# Antibody Fv mutants against a polyketide cyclase / dehydrase and lipid transport protein

The target was a polyketide cyclase / dehydrase and lipid transport protein from the Terrabacteria group.

Target sequence: MYEFGESTVIRADLSAVWDTVTDVSAWPAWDPHEQQARLDGPFATGTTGWSKPRGGPATTWRLTEVVPRRRWASECDLPGGTLSGVTAYEPLDDRRIRCTKTIRVTGPLTPLFRFYFARRIRRDMLKTWAALETRSA

Starting Fv, numbered sequentially along each chain: VH: EVQLVESGAEVKKPGSSVKVSCKASGYIFLNYPLHWVRQAPGQGLEWMGGIIPILDLAYYAQKFQGRVTITADESTSTAYMELSSLRSEDTAVYYCARYNNSDETVEDVWGQGTTVTVSS VL: QSALTQPASVSGSLGQSVTISCTGTSSDLGDDDFVSWYQQHPGKAPNLMIYETDRASGVSNRFSGSKSGNTASLTISGLQAEDEADYYCSSEVSFDYVVFGGGTKLTVL

A model of the two together, with the target as the first chain:
């Protein structure tokens, strides 16, 4: 099992951030790393989503936790393992939010993430949050 | 000790193909991408493409798309690069390289290079 | 033509510092791209010196890398005779798109 992530502070309204991230079908309009995305129901635990990221395969995933305006988690299958993520939003004051995302990898692809993809994925998290800040301003 | 050992030098005629091998040892071959880089005499480095062996996923620089095929054989821990329709400007040293970009360790390992000479 | 532009040559005296530049477009050398620096002595394979700002295993702290805007820089302080070599920058724009600079010959005077 391998765990990695990033954290940053953005200047945005928390409710606007939450509305932006929970509108999954709109992700391609602002997130530079998403080409297509959809959610097959409400943004709630148990709902299945699908997305096609730039530079990666289309993936079916499932929401595993949703706490409004605080955090959400998802999980998808990898060959012989899982890829899961938890995104959290901590309001620091009326205008600043600490965003944290933690990814956990299990199974035979773990070394590929550890030795090669994790740095790119962490960099991409920062880009996504910069775009989220702009979108939610 | 991590090593990449490439196949020996080759002399080829224009229009033919060459297949260079890169045998890995000292690490788990499937766990790392492996890239191919060439260098013509007196010239700089040129990225050709690579492979992620565990995914059997090859990818190519646009310049070489359609002429290069990169494969891997996990049973022998060996990657291959095949360049077809050779021209004199394909005369170069061909390197394979493995990257490790983890937070704990930054390093790569390069093969010794395979000289390919294309002449009539 | 190389996607990344480096000076063809630079020189410096023993014990001095030298900086080698590497410039690209915002799509080839931007904030999100990973820049590396390689040293190559004649007849040898390249050797990774710097990945972003991290020195590769065994590389002297005389070598440092930085990036500002669309320009990356390799600085070598305390020049030694063995630093005389060719130096290449590279940019990993994505896992399947990597570009190299044209190379810089460093002469130690």
């Amino acid at each position: 099992m391998y765990e990695f992530g990033e954290s940053t502070v953005i200047r945005a309204d928390l409710s606007a951030v939450w509305d932006t991230v929970t509108d999954v079908s709109a992700w391609p309009a602002w997130d530079p790393h998403e080409q297509q995305a959809r959610l097959d129901g409400p943004f709630a635990t148990g709902t299945t989503g699908w997305s096609k990221p730039r530079g990666g395969p289309a993936t079916t995933w499932r929401l595993t936790e949703v706490v409004p305006r605080r955090r959400w988690a998802s999980e998808c299958d990898l060959p012989g393992g899982t890829l899961s993520g938890v995104t959290a939003y901590e309001p620091l004051d009326d205008r600043r939010i600490r965003c944290t995302k933690t990814i956990r990898v299990t199974g035979p692809l773990t070394p590929l993430f550890r030795f090669y993809f994790a740095r790119r994925i962490r960099r991409d998290m920062l880009k996504t949050w910069a775009a989220l800040e702009t979108r939610s301003a | 000790e991590v090593q990449l050992v490439e196949s020996g030098a080759e002399v080829k005629k224009p229009g033919s193909s060459v297949k260079v091998s890169c045998k890995a040892s000292g690490y788990i071959f499937l766990n790392y991408p492996l890239h191919w880089v060439r260098q013509a005499p007196g010239q700089g480095l040129e990225w050709m493409g690579g492979i992620i062996p565990i995914l059997d996923l090859a990818y190519y620089a646009q310049k070489f798309q359609g002429r290069v095929t990169i494969t891997a054989d996990e049973s022998t821990s060996t990657a291959y690069m095949e360049l077809s329709s050779l021209r004199s400007e394909d005369t170069a040293v061909y390197y394979c390289a493995r990257y490790n970009n983890s937070d704990e360790t930054v390093e790569d390992v390069w093969g010794q290079g395979t000289t390919v000479t294309v002449s009539s | 033509q190389s996607a990344l532009t480096q000076p063809a040559s630079v020189s410096g005296s023993l014990g001095q510092s030298v900086t080698i530049s590497c410039t690209g477009t915002s799509s080839d050398l931007g904030d999100d791209d990973f820049v590396s620096w390689y040293q190559q002595h004649p007849g040898k394979a390249p050797n990774l010196m710097i990945y972003e700002t991290d020195r590769a295993s065994g590389v002297s702290n005389r070598f440092s890398g930085s990036k500002s805007g669309n320009t990356a820089s390799l600085t070598i302080s305390g020049l030694q005779a063995e630093d005389e070599a060719d130096y290449y920058c590279s940019s990993e724009v994505s896992f399947d798109y990597v570009v190299f600079g044209g190379g810089t010959k460093l002469t130690v005077l």

All structures and outcomes described here were computational predictions rather than measurements.

## VH S102Q + VL E92K

VH S102 lay against target F115 and made a backbone hydrogen bond to R119, while VL E92 hydrogen-bonded to target Y116 and R120. Together, VH S102Q + VL E92K were predicted to strongly disfavor binding, and both were discarded.

VH Q102 retained only the F115 contact, and VL K92 merely grazed target R120. Neighboring bonds to target R114, R119 and R120 also disappeared, although one formed to R54. Lysine probably suited this arginine-rich surface poorly, but neither swap was tested alone.

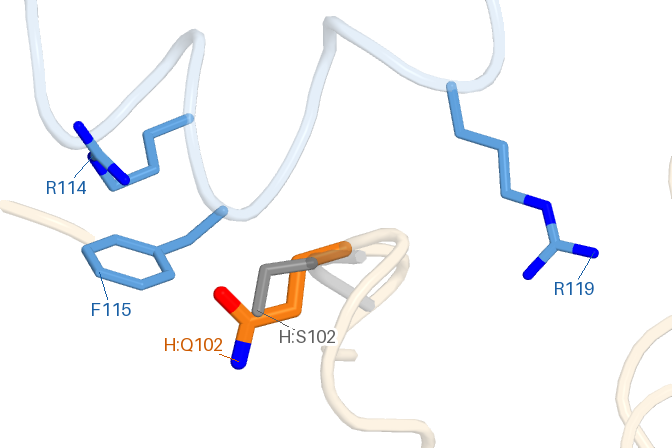
VH S102Q, with the old side chain in gray, the new one in orange and target R114, F115 and R119 in blue. The close-ups each come from a single predicted structure, whose polar contacts are dashed; the text goes by what most predictions agree on, which may be fewer bonds.

## VL E92D

This swap shortened the acid that bonded to target Y116 and R120. With VL E92D, predicted affinity held, and the starting design was retained. Aspartate kept the backbone hydrogen bond to R120 but lost the bond to Y116, suggesting that the latter contributed little.

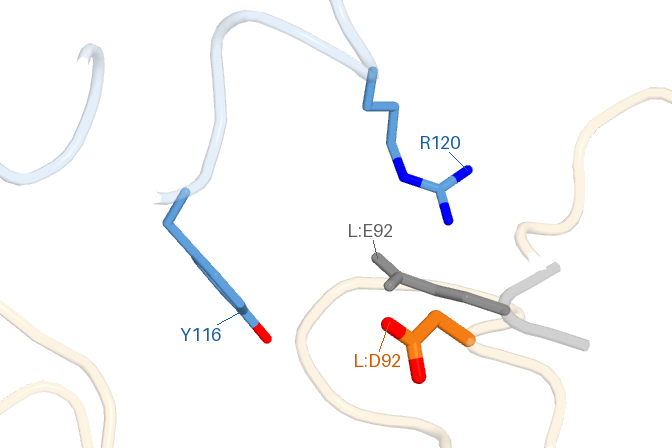
VL E92D beside target Y116 and R120.

## VH I52F + VL D33S

VH I52 rested on target L112 and F117, while VL D33 scarcely reached target R123. The VH I52F + VL D33S mutant improved modelled binding and became the best design so far.

VH F52 added target Y116 to its contacts, and VL S33 gained a backbone hydrogen bond to target R123. Fuller coverage of the hydrophobic patch, the new bond or both could have been responsible.

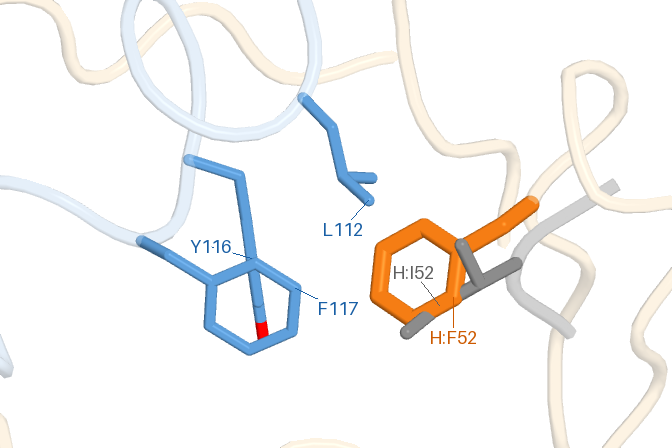
VH I52F with target L112, Y116 and F117.

## VL D54T

VL D54, in CDR-L2, formed a salt bridge with target R119. The VL D54T mutant gained predicted affinity and was carried forward. Threonine made only marginal contact with R119, so the contacts did not explain the gain. Possibly the bridge had not repaid the cost of stripping water from the aspartate.

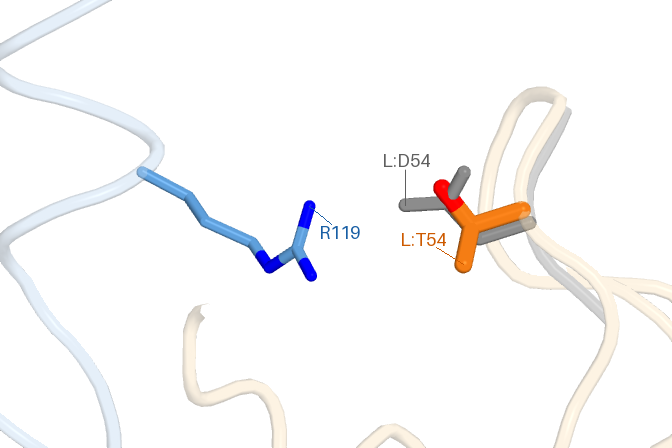
VL D54T near target R119.

## VH D103E

VH D103, in CDR-H3, hydrogen-bonded to target Y2 and formed a salt bridge with R122. VH D103E had a neutral influence on computed binding and was not adopted. Glutamate lost the Y2 bond but lay along R122 and preserved the bridge, which was probably the more important interaction.

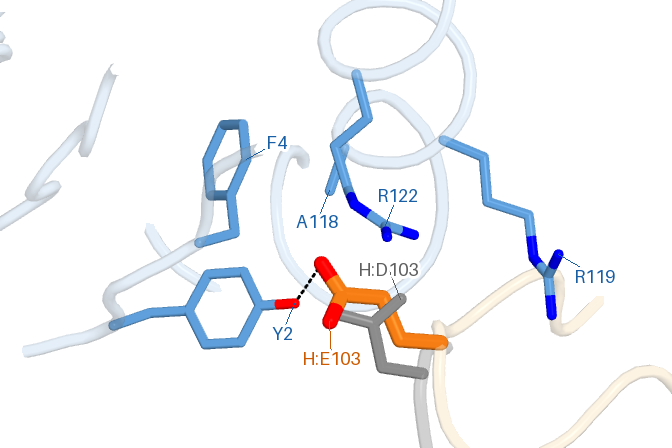
VH D103E among target Y2, F4, A118, R119 and R122.

## VL S33D

This swap restored aspartate in CDR-L1, where VL S33 made a backbone hydrogen bond to target R123. As a result of VL S33D, predicted affinity decreased, so serine stayed.

The bond was lost, and neighboring VL D32 now sat close to the similarly charged target D124. Serine therefore appeared useful in its own right, perhaps by letting this acidic loop reach R123 without that repulsion.

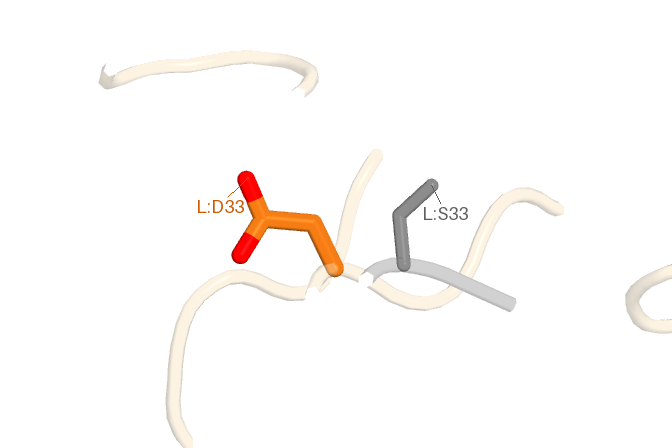
VL S33D, with no target residue near enough to be shown.

## VH N101R

VH N101, in CDR-H3, made backbone hydrogen bonds to target F115 and R119. Relative to the best design so far, VH N101R improved predicted binding, and the swap was kept. Arginine made the same two bonds, so the contacts offered no explanation for its advantage beside an already positive surface.

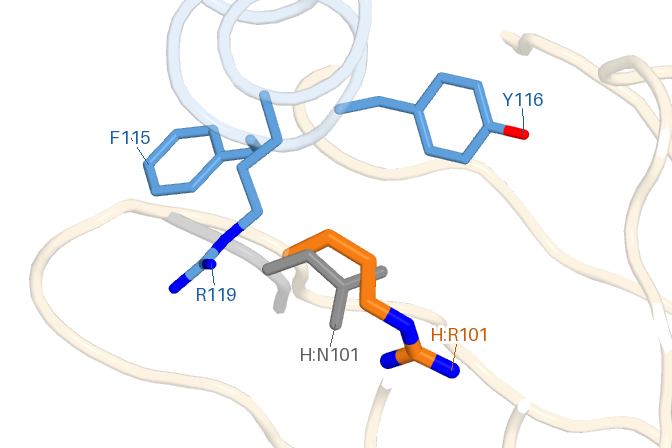
VH N101R with target F115, Y116 and R119.

## VL F95Y

VL F95, in CDR-L3, leaned on target Y116 and F117. The VL F95Y mutant kept its modelled affinity but was not taken further. Tyrosine remained against Y116 and lost F117, a contact that may have been dispensable because VH F52 also covered that residue.

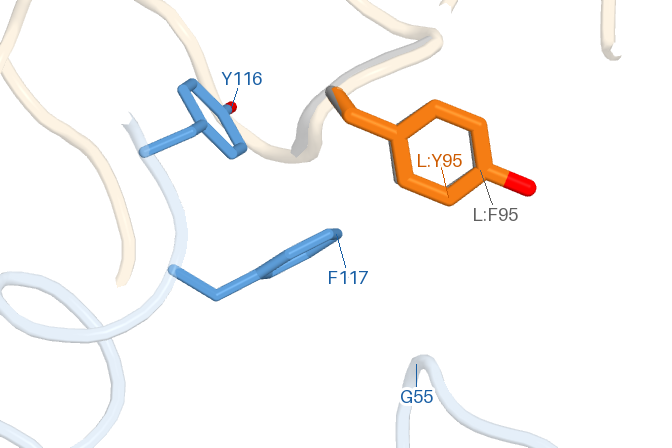
VL F95Y beside target G55, Y116 and F117.

## VH N31S

VH N31, in CDR-H1, touched target P111 and F115. VH N31S was predicted to have a neutral influence on binding, and asparagine remained. Serine touched the same pair, suggesting that the amide was not needed.

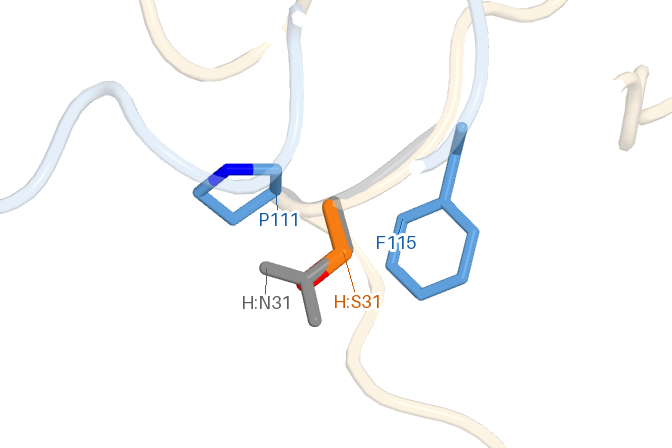
VH N31S with target P111 and F115.

## VH F52I

This reversion removed the CDR-H2 ring that spanned target L112, Y116 and F117. As a result of VH F52I, computed affinity fell, and phenylalanine was retained.

Isoleucine did not reach Y116, and nearby VH I54 exchanged target P111 and L112 for P108. VL E92 also stopped packing against target Y116. This single swap supported a separate contribution from the ring, probably through better filling of the hydrophobic patch.

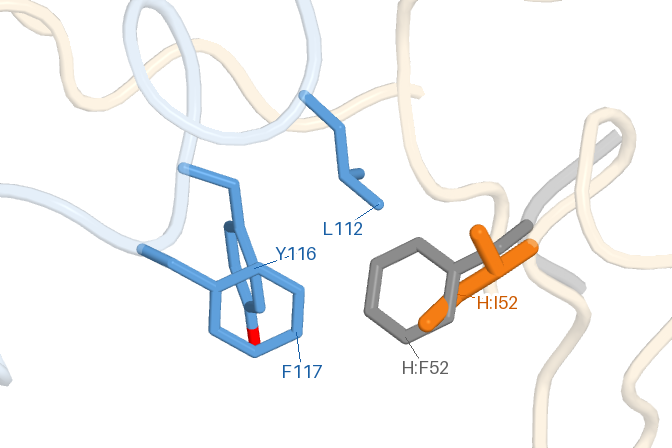
VH F52I beside target L112, Y116 and F117.

## VH R101Y

VH R101 held target F115 and R119 through backbone hydrogen bonds. Compared with the best design so far, VH R101Y reduced predicted binding and was dropped.

Tyrosine kept both bonds and settled against target Y116, while VL E92 lost its packing there. The ring may have competed for that space, although the contacts left the preference for arginine largely unexplained.

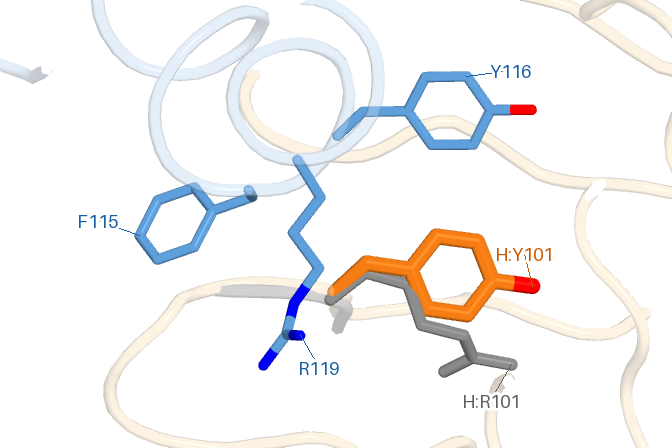
VH R101Y near target F115, Y116 and R119.

## VH D103Y

VH D103 paired its negative charge with target R122. The VH D103Y mutant lost predicted affinity by a large margin, so aspartate stayed.

Tyrosine lay against R122 but could not form a salt bridge. VH F52 and VL E92 also lost packing against target Y116, as did VH I54 against target L109. Both the missing charge and the added bulk probably contributed.

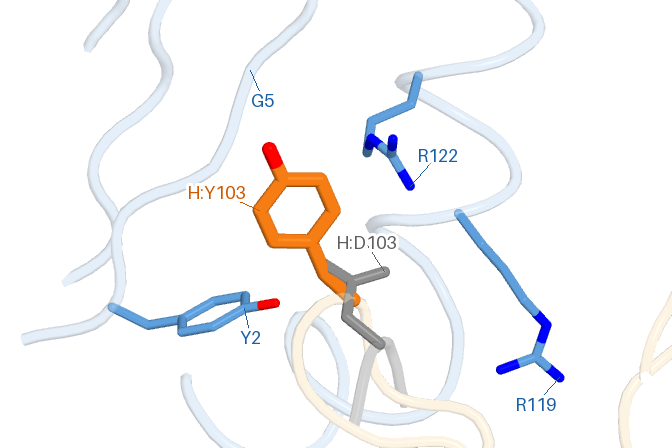
VH D103Y among target Y2, G5, R119 and R122.

## VH D103E alongside VH R101

With VH R101 now present, the only contact of VH D103 was its salt bridge to target R122. In this setting, VH D103E again had a neutral influence on modelled binding and was left out. Glutamate kept the bridge and added packing against R122, suggesting that charge mattered more than length.

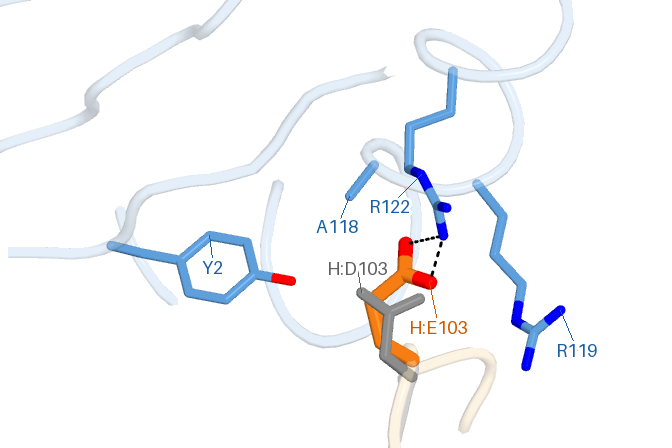
VH D103E with target Y2, A118, R119 and R122.

## VH P33L + VH S102V

VH P33 touched target Y116, while VH S102 touched target F115 and made a backbone hydrogen bond to R119. As a result of VH P33L + VH S102V, predicted affinity dropped sharply, and neither swap was kept.

VH L33 still met target Y116, and VH V102 lay against target R114 and F115. However, VH positions 101 and 102 both lost their bonds to R119, and VH E104 lost its salt bridge to R114. Similar losses had accompanied VH S102Q, hinting that CDR-H3 needed the small serine, but position 102 was never changed alone.

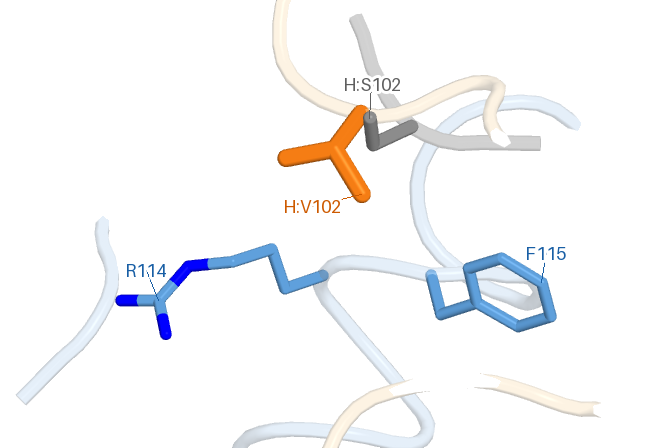
VH S102V beside target R114 and F115.

## Final design and target preferences

The best design overall carried VH I52F + VH N101R + VL D33S + VL D54T and was predicted to bind far better than the starting Fv.

Final sequence: VH: EVQLVESGAEVKKPGSSVKVSCKASGYIFLNYPLHWVRQAPGQGLEWMGGIFPILDLAYYAQKFQGRVTITADESTSTAYMELSSLRSEDTAVYYCARYNRSDETVEDVWGQGTTVTVSS VL: QSALTQPASVSGSLGQSVTISCTGTSSDLGDDSFVSWYQQHPGKAPNLMIYETTRASGVSNRFSGSKSGNTASLTISGLQAEDEADYYCSSEVSFDYVVFGGGTKLTVL

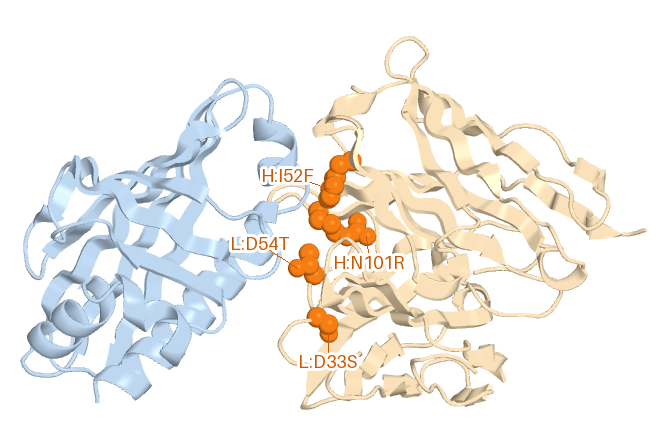
The final complex, with the target in pale blue, the binder in pale orange and the changed side chains as orange spheres.

The predictions favored hydrophobic coverage of target L109, P111, L112 and F115 to F117, with phenylalanine preferred to isoleucine at VH 52. VH Y32, P33, I54 and L55 and VL F95 supplied surrounding packing. The target's basic residues were met by acids: VH D103 paired with R122, VH E104 with R114, VL E92 with R120, VL E52 with R123 and VL D32 with K127. Either acid served at VH 103 and VL 92, and VH 31 and VL 95 tolerated conservative swaps.

More negative charge was not always favored, since serine at VL 33 and threonine at VL 54 both outperformed aspartate, and arginine outperformed asparagine and tyrosine at VH 101. The predictions argued against replacing the VH 103 acid with tyrosine. Less certainly, because the evidence came from paired swaps, they favored keeping VH P33 and the small VH S102 and avoiding a positive charge at VL 92.